# Swapping loop residues on a nanobody against a cyanobacterial DUF2283 domain

The surface in question is a strand edge rich in acidic side chains, with a few greasy and aromatic residues among them, bordered by a loop and the start of a helix. It belongs to a DUF2283 domain-containing protein from Cyanobacteriota, and the binder is a nanobody, which reaches its target mainly through three loops, CDR1 to CDR3. Whether a swap helped or hurt binding was predicted by computer, as were all the structures; no experiment has checked either.

Target sequence: MKINYNSIEKTAYIELFSSEIIESEEVTSGIVYDFDAQEKIVGIELYHIEKLSIEELKSLYQVLETREEKQQLSDFLTSLIAVQAA

Starting nanobody: QVQLVESGGGLVQAGGSLRLSCAASRRDSSIRKMAWFRQAPGKEREFVAKIRLRYGITTYGDSVKGRFTISRDKGKNTVYLQMDSLKPEDTAVYYCAASLSIDSSDPVGPYDYWGQGTQVTVSS

The two are predicted to dock like this:
């Protein structure tokens, strides 16, 4: 899992797999899931990250399948919250 | 072939609650999405809620967000629509829909199967 964060634009991309994207859906303002032909999530697009609620950020865990992916997300969100609090 | 059967419709007073159910006649592992739509007399069919079965990801129409909850029964192709804080404008026929796996031989639109609908009437 690769996370690419742009702190200036307040955007991030989470790459789960390098499959072809055939459908994208914004499930709430600021969270877009990218799907392959098998409905597998291959990427997550985040924008206006400073406006996402804690509940919206927690919803990202429901699409992660491994403990390693969940830990990487937790590390990212922890660093993000620490920066915003400063 | 899959048949969708809605149930749980009826008459309720404003502010009340109803729970709709939609069951597939057979388990079909190729069903990827299930959704609820509604249509009031003289209006176009309106998207209400969708669930993507692989991850349980839910999406709601703006007019029902915060009041309605779509859920699924694990191990079955059954979905529910919990409708709370009902308003007279929620009065409609509610339709269940399902979408299959996309492949080159069946690149259909959003939904392949539709139920017959169940009437929901909200009195003031």
């Amino acid at each position: 899992m690769k996370i690419n964060y742009n702190s200036i634009e307040k955007t991030a991309y989470i790459e789960l797999f390098s499959s072809e994207i055939i459908e994208s859906e914004e499930v709430t303002s600021g969270i877009v899931y990218d799907f392959d032909a098998q409905e597998k999530i291959v990427g997550i697009e985040l924008y206006h990250i400073e406006k996402l609620s804690i509940e919206e950020l927690k919803s990202l865990y429901q699409v992660l399948e491994t403990r390693e992916e969940k830990q990487q997300l937790s590390d990212f969100l922890t660093s993000l919250i620490a920066v915003q609090a400063a | 072939q899959v048949q969708l059967v809605e149930s749980g419709g009826g008459l309720v007073q404003a502010g009340g609650s109803l729970r709709l159910s939609c069951a597939a006649s057979r388990r079909d592992s190729s069903i990827r999405k299930m959704a609820w739509f509604r249509q009031a007399p003289g209006k176009e069919r309106e998207f209400v809620a969708k669930i993507r079965l692989r991850y349980g990801i839910t999406t709601y129409g703006d007019s029902v967000k915060g009041r309605f909850t779509i859920s699924r029964d694990k191990g079955k192709n059954t979905v529910y629509l919990q409708m709370d804080s009902l308003k007279p404008e929620d009065t409609a026929v509610y339709y269940c829909a399902a979408s299959l796996s996309i492949d080159s031989s069946d690149p259909v639109g959003p939904y392949d199967y539709w139920g017959q609908g169940t009437q929901v009437t909200v009195s003031s």

Both chains are numbered sequentially from their first residue. On the target, the strands contribute Ile22, Glu23, Ser24, Glu25, Glu26, Val27, Tyr33 and Phe35. The loops add Gln38, Glu39, Lys40, Ile41 and Glu65, and the helix adds Gln62 and Val63. The starting nanobody had no reliable modelled placement, so its contacts could not be read. Each round is compared with the incumbent, the best design so far.

## Round 1: p.Arg32Trp, p.Arg52Gln, p.Arg54Tyr, p.Ile57Val

With p.Arg32Trp in CDR1 and p.Arg52Gln, p.Arg54Tyr and p.Ile57Val in CDR2, predicted affinity fell, and the incumbent stayed. The swaps removed three positive charges from the binder and trimmed one greasy side chain. Losing charge opposite an acidic surface may have hurt, but neither design had a trustworthy pose, and the swaps cannot be separated.

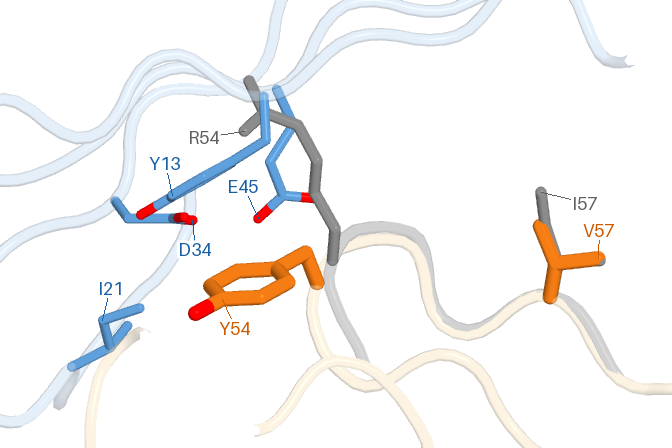
The nanobody's p.Arg54Tyr and p.Ile57Val, old side chains gray and new ones orange, with the old binder laid onto the new pose near the target's Tyr13, Ile21, Asp34 and Glu45 in blue. These views use one predicted model apiece and draw its polar contacts as dashes; the text goes by what most predictions agree on, which may be fewer bonds.

## Round 2: p.Arg52Tyr, p.Asp103Lys

This pair, p.Arg52Tyr in CDR2 and p.Asp103Lys in CDR3, lowered predicted affinity, so the incumbent was kept. One swap exchanged a positive charge for an aromatic ring with a hydroxyl; the other turned a negative charge positive. With no dependable pose before or after, the contacts do not explain the drop.

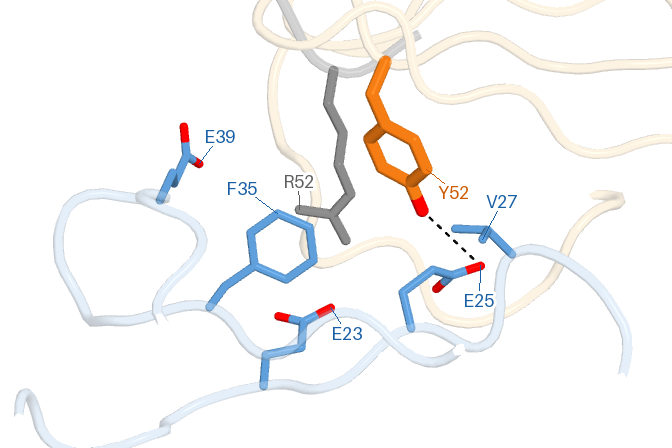
p.Arg52Tyr near the target's Glu23, Glu25, Val27, Phe35 and Glu39.

## Round 3: p.Arg32Lys, p.Lys33Tyr, p.Ile57Leu, p.Thr59Ile

Two CDR1 swaps, p.Arg32Lys and p.Lys33Tyr, came with two in CDR2, p.Ile57Leu and p.Thr59Ile. Predicted affinity fell again and the incumbent held. Position 32 kept its positive charge while position 33 lost one. Leucine is as greasy as isoleucine but differently branched, and isoleucine at 59 gave up threonine's hydroxyl. The model placed neither version firmly, so the cause stays open.

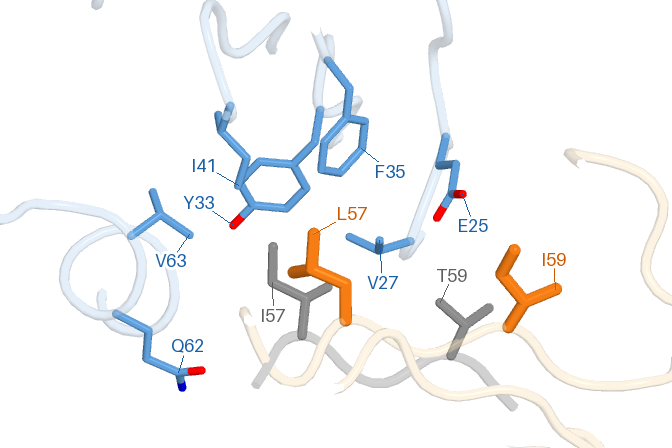
p.Ile57Leu and p.Thr59Ile near the target's Glu25, Val27, Tyr33, Phe35, Ile41, Gln62 and Val63.

## Round 4: p.Arg54Lys, p.Tyr55Phe, p.Gly56Ala, p.Thr59Ser

All four swaps, p.Arg54Lys, p.Tyr55Phe, p.Gly56Ala and p.Thr59Ser, sat in CDR2, and together they brought predicted affinity down. The incumbent was unchanged. Each was conservative: lysine kept the charge, phenylalanine lost only a hydroxyl, alanine added a methyl group and serine removed one. No contacts could be read with confidence, so none of them can be singled out.

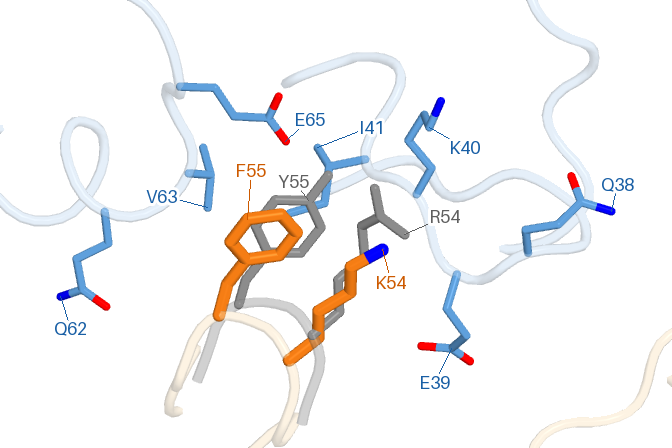
p.Tyr55Phe and p.Arg54Lys near the target's Gln38, Glu39, Lys40, Ile41, Gln62, Val63 and Glu65.

## Round 5: p.Lys50Met, p.Tyr55Trp

Predicted affinity declined with p.Lys50Met and p.Tyr55Trp, both in CDR2, and the incumbent remained. Methionine is about as long as lysine but uncharged, which could be a handicap against so many glutamates. Tryptophan kept an aromatic ring but was bulkier. Without a settled pose, that remains a guess about the pair.

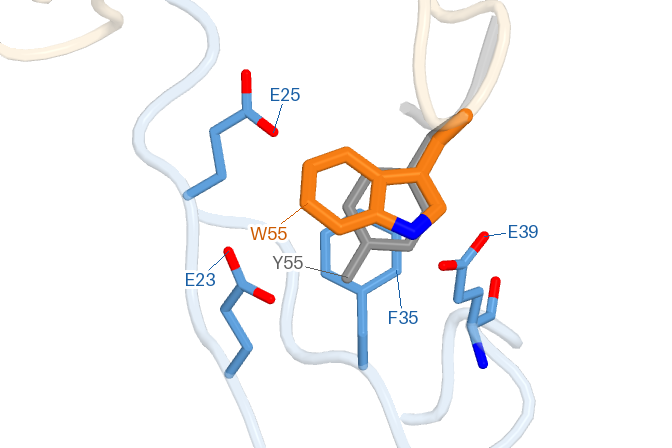
p.Tyr55Trp, with the old binder laid onto the new pose, near the target's Glu23, Glu25, Phe35 and Glu39.

## Round 6: p.Arg52Val, p.Tyr55Phe

Here p.Arg52Val was combined with p.Tyr55Phe, and predicted affinity fell; the incumbent stayed put. Valine removed both the length and the charge of arginine, while phenylalanine again cost tyrosine its hydroxyl. Both swaps made CDR2 greasier, but the uncertain models cannot show which one mattered.

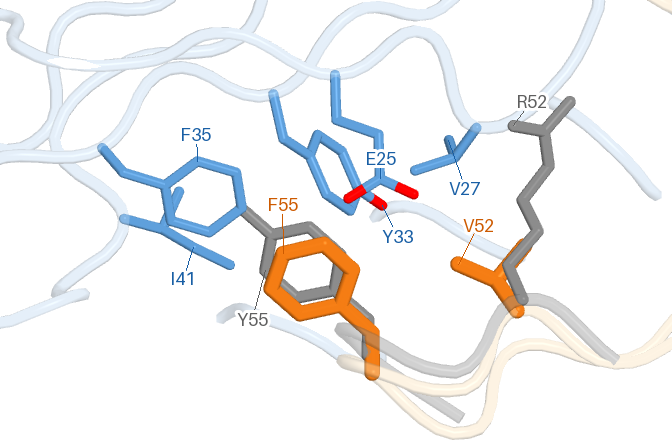
p.Tyr55Phe and p.Arg52Val, with the old binder laid onto the new pose, near the target's Glu25, Val27, Tyr33, Phe35 and Ile41.

## Round 7: p.Tyr55Asp

On its own, p.Tyr55Asp in CDR2 reduced predicted affinity, and the incumbent was retained. As a lone swap, it ties the drop to this position. Aspartate has no ring and carries a negative charge, a poor match for an acidic surface, which is a likely reason even though no firm pose was available to confirm it.

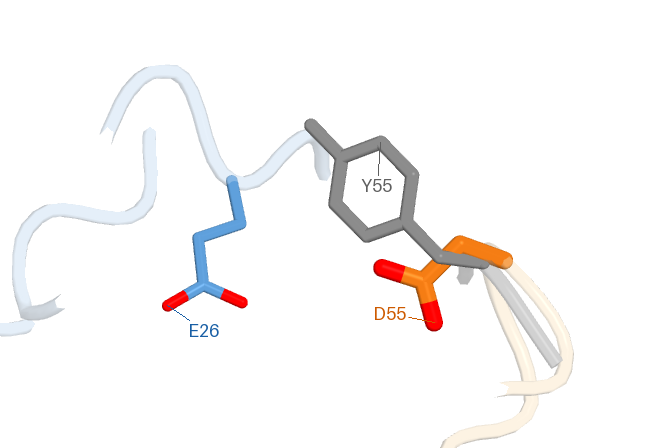
p.Tyr55Asp, with the old binder laid onto the new pose, near the target's Glu26.

## Round 8: p.Arg52Lys, p.Tyr55His

With p.Arg52Lys and p.Tyr55His in CDR2, predicted affinity went down and the incumbent did not change. Position 52 kept its positive charge, and histidine offered a smaller, more polar ring than tyrosine. The loss therefore came without any removal of charge, but the unsettled poses give no contact to blame.

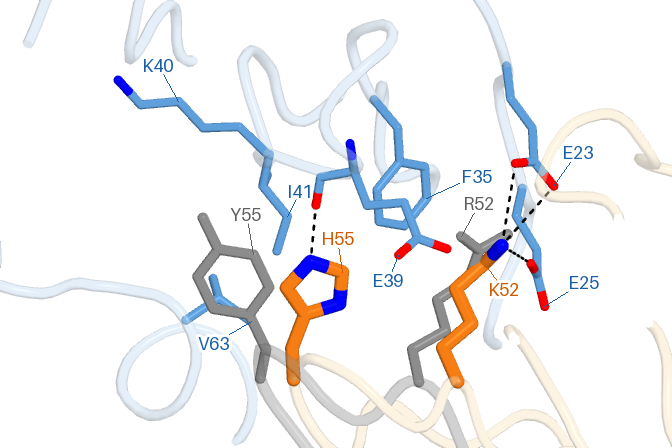
p.Tyr55His and p.Arg52Lys near the target's Glu23, Glu25, Phe35, Glu39, Lys40, Ile41 and Val63.

## Round 9: p.Arg32Val, p.Asp103Lys

Pairing p.Arg32Val in CDR1 with p.Asp103Lys in CDR3 raised predicted affinity, and the result became the incumbent. It also had a readable pose. In it, the binder's Val32 rested against the target's Glu39, probably touching the carbon part of that side chain, while Lys103 held no lasting contact. The credit belongs to the pair, since neither swap was tested alone.

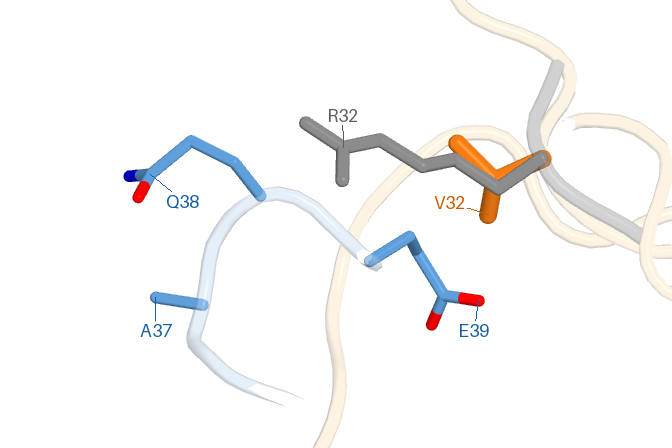
p.Arg32Val near the target's Ala37, Gln38 and Glu39.

## Round 10: p.Ser29Asp, p.Arg52Tyr, p.Thr58Ala, p.Pro107Ala

The swaps were p.Ser29Asp in CDR1, p.Arg52Tyr and p.Thr58Ala in CDR2, and p.Pro107Ala in CDR3. Predicted affinity rose, and this design took over as the incumbent. Arg52 had formed salt bridges with the target's Glu23, Glu25 and Glu39 and lain against Phe35. Tyr52 kept Phe35, contacted Glu25 and hydrogen-bonded to it.

Elsewhere, the binder's Arg54 left Glu39 and Lys40 for a salt bridge with Glu65, Thr59 met Val27, and Ile57 lost Phe35. Positions 29 and 107 had no steady contact before or after, and position 58 only grazed Val27 throughout. An aromatic ring beside Phe35 may suit this spot, though the swaps arrived together.

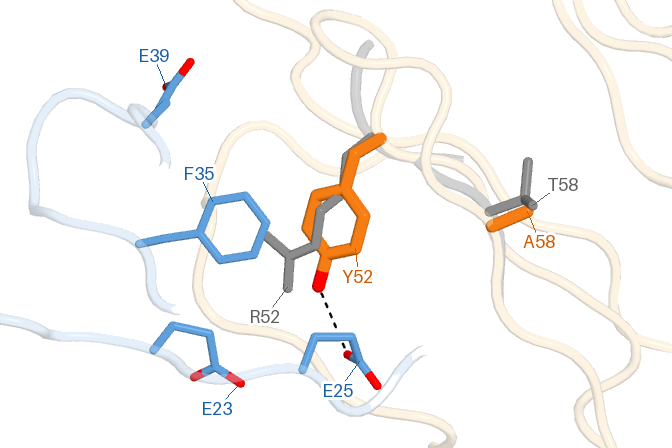
p.Arg52Tyr and p.Thr58Ala near the target's Glu23, Glu25, Phe35 and Glu39.

## Round 11: p.Tyr52Ile

This single CDR2 swap, p.Tyr52Ile, made predicted affinity fall steeply, so the incumbent stood. Tyr52 had hydrogen-bonded to the target's Glu25 and lain against Glu25 and Phe35. Isoleucine is greasy but has neither a ring nor a hydrogen-bonding group, which probably explains the loss. The model no longer found a reliable pose.

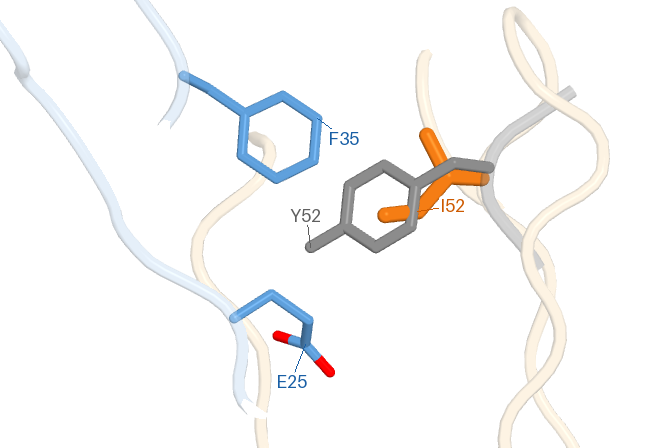
p.Tyr52Ile near the target's Glu25 and Phe35.

## Round 12: p.Lys50Arg, p.Arg54Ser, p.Tyr55Leu, p.Ala58Met

Four CDR2 swaps, p.Lys50Arg, p.Arg54Ser, p.Tyr55Leu and p.Ala58Met, sent predicted affinity down sharply, and the incumbent survived. Lys50 had been salt-bridged to the target's Glu25 and Arg54 to Glu65, while Ala58 just brushed Val27.

Tyr55 had sat against Phe35, Lys40, Ile41 and Val63. Its side chain hydrogen-bonded to the backbone of Ile41, and its own backbone to Gln62. Serine cannot form a salt bridge and leucine's side chain cannot hydrogen-bond, so lost polar contacts are a plausible cause. The placement became unreliable, and the blame cannot be divided.

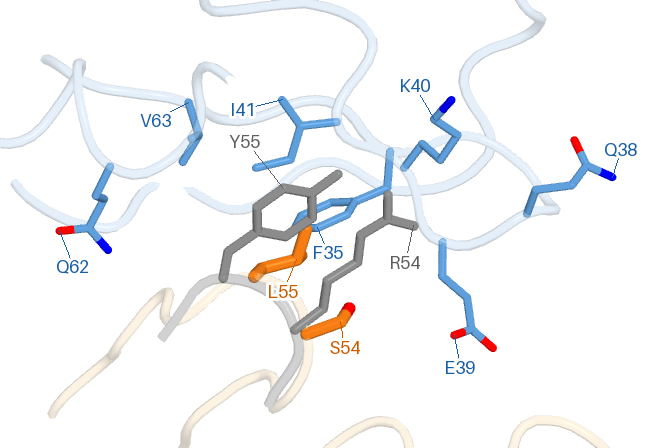
p.Tyr55Leu and p.Arg54Ser, with the variant laid onto the earlier design's pose, near the target's Phe35, Gln38, Glu39, Lys40, Ile41, Gln62 and Val63.

## Round 13: p.Tyr55Thr, p.Ile102Phe

Joining p.Tyr55Thr in CDR2 to p.Ile102Phe in CDR3 cut predicted affinity heavily and left the incumbent in place. Tyr55 still had the contacts described in the previous round, and Ile102 had nestled against the target's Ile22, Phe35 and Glu39. Threonine keeps a hydroxyl but is far too small to replace tyrosine's ring, a likely part of the problem. The pose was lost, so the role of Phe102 is unclear.

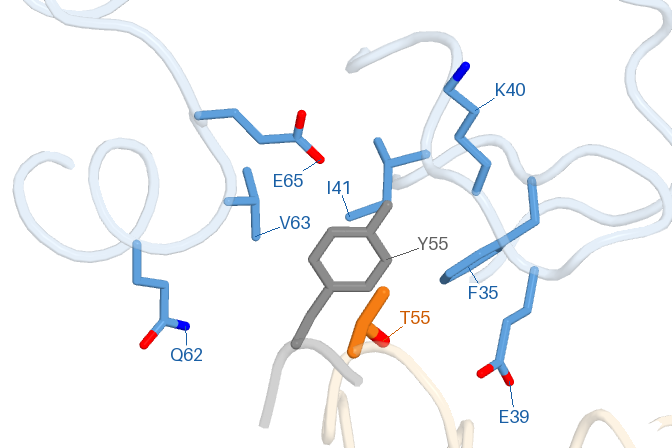
p.Tyr55Thr near the target's Phe35, Glu39, Lys40, Ile41, Gln62, Val63 and Glu65.

## Round 14: p.Pro110Val

Alone in CDR3, p.Pro110Val lifted predicted affinity by a large margin and became the incumbent. Neither Pro110 nor Val110 held a steady contact with the target, so the effect looks indirect. Nearby, the binder's Ile102 gained contact with Glu23, and the side chain of Ser104 gained hydrogen bonds to Glu23 and to the backbone of Ser24. Proline restricts the backbone, so removing it may have let CDR3 settle more favorably.

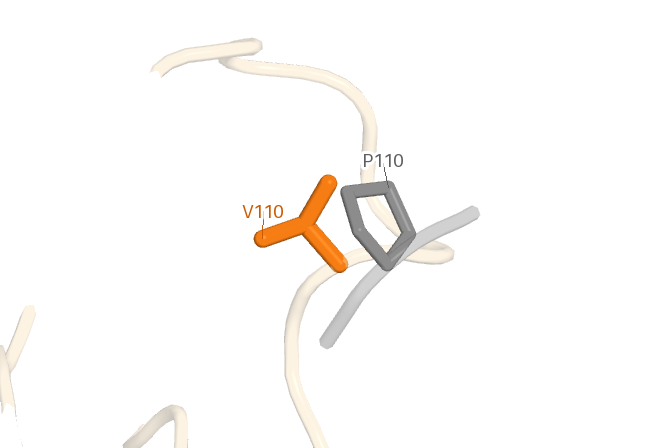
p.Pro110Val, with no target residue close enough to be drawn.

## Round 15: p.Tyr55Met, p.Ile57Phe, p.Thr59Phe, p.Ser104Phe

CDR2 received p.Tyr55Met, p.Ile57Phe and p.Thr59Phe, and CDR3 received p.Ser104Phe. Predicted affinity collapsed and the incumbent was kept. Ile57 had touched the target's Val27, Tyr33 and Gln62; Thr59 had touched Glu25 and Val27. Ser104 had its hydrogen bonds to Glu23 and the Ser24 backbone, plus contact with Glu23 and Glu25. Phenylalanine is much larger than serine and cannot replace its side-chain hydrogen bonds, which may have contributed. No dependable pose remained to separate the four.

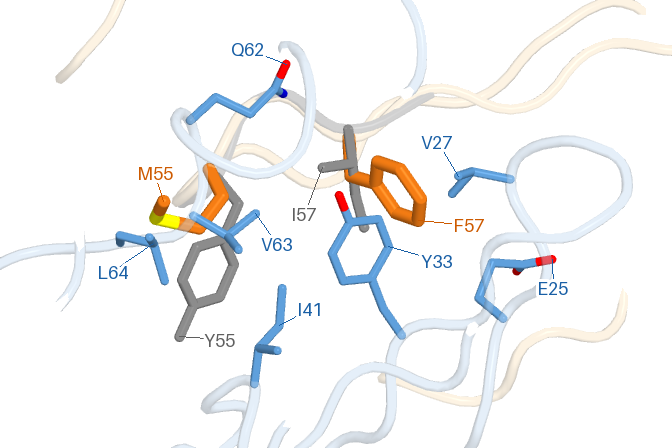
p.Tyr55Met and p.Ile57Phe, with the variant laid onto the earlier design's pose, near the target's Glu25, Val27, Tyr33, Ile41, Gln62, Val63 and Leu64.

## Round 16: p.Ile57Arg

The lone CDR2 swap p.Ile57Arg caused a large fall in predicted affinity, and the incumbent was not replaced. Ile57 had been tucked against the target's Val27, Tyr33 and Gln62. Arginine is longer and charged, so it probably fitted this largely greasy contact badly, despite the glutamates nearby. The pose was no longer reliable.

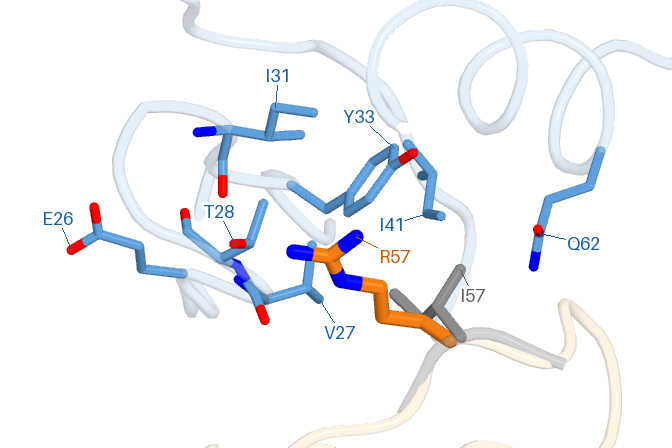
p.Ile57Arg, with the variant laid onto the earlier design's pose, near the target's Glu26, Val27, Thr28, Ile31, Tyr33, Ile41 and Gln62.

## Round 17: p.Tyr52Arg, p.Tyr55Trp, p.Thr59Leu, p.Ile102Tyr

With p.Tyr52Arg, p.Tyr55Trp and p.Thr59Leu in CDR2 and p.Ile102Tyr in CDR3, predicted affinity dropped far below the incumbent, which stayed. This time the pose remained readable. Arg52 made salt bridges with the target's Glu25 and Glu39 and kept Phe35. Trp55 hydrogen-bonded to the backbone of Glu39 and touched Ile41, Val63 and Glu65, but lost Phe35, Lys40 and the backbone bond to Gln62. Leu59 kept threonine's contacts, while Tyr102 kept only Glu39.

Around them, Arg54 traded its Glu65 salt bridge for a hydrogen bond to the Gln38 backbone, and Ile57 gained Phe35 and Val63. Val32 lost Glu39, and Gly56 lost its backbone hydrogen bond to Gln62. The added charge pairing apparently did not make up for the contacts lost, though no single swap can be held responsible.

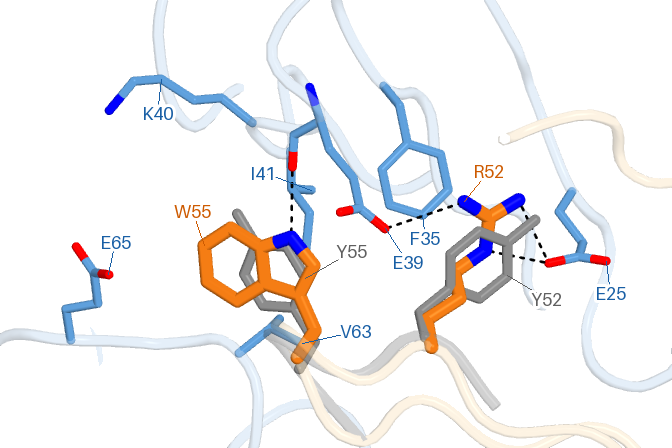
p.Tyr55Trp and p.Tyr52Arg near the target's Glu25, Phe35, Glu39, Lys40, Ile41, Val63 and Glu65.

## The best design

The best design was the one that gained p.Pro110Val, built on the swaps of rounds 9 and 10. Its predicted affinity was far above that of the starting nanobody, and its modelled interface was confident.

Final nanobody: QVQLVESGGGLVQAGGSLRLSCAASRRDDSIVKMAWFRQAPGKEREFVAKIYLRYGIATYGDSVKGRFTISRDKGKNTVYLQMDSLKPEDTAVYYCAASLSIKSSDAVGVYDYWGQGTQVTVSS

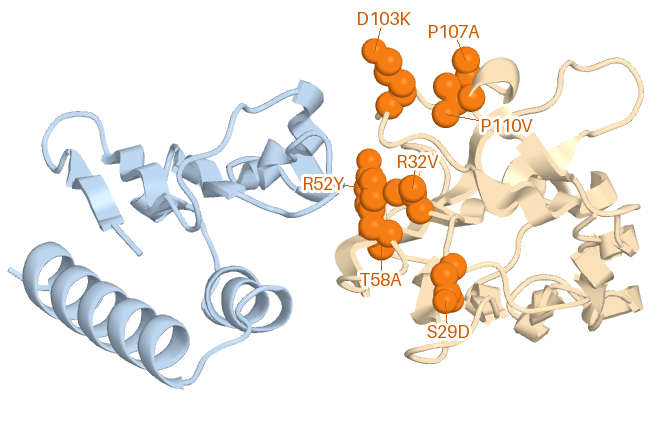
The whole final complex, with the target in pale blue, the binder in pale orange and the side chains that differ from the start as orange spheres.

## What this target wants from a binder

The predictions favored a CDR2 that mixed aromatic, greasy and positively charged side chains. Tyrosine at 52 suited Glu25 and Phe35; isoleucine there failed alone, while the return to arginine failed only in company. Tyrosine at 55 looked hardest to replace: every substitute tried lowered predicted affinity, though only aspartate was tested by itself.

Position 57 favored isoleucine against Val27 and Tyr33. Arginine failed there alone, whereas valine, leucine and phenylalanine were tried only within losing groups. Lys50 and Arg54 paired with Glu25 and Glu65, so positive charge seems worth keeping at both, though no swap isolated either one.

In CDR3, the predictions favored greasy Ile102 and small, polar Ser104, with the caveat that their replacements always came alongside others. Valine at 110 helped without touching the target, a reminder that loop shape can matter as much as contact. What to avoid, on this evidence, is a negative charge at 55, a charged side chain at 57, and trading Tyr52 for a purely greasy residue.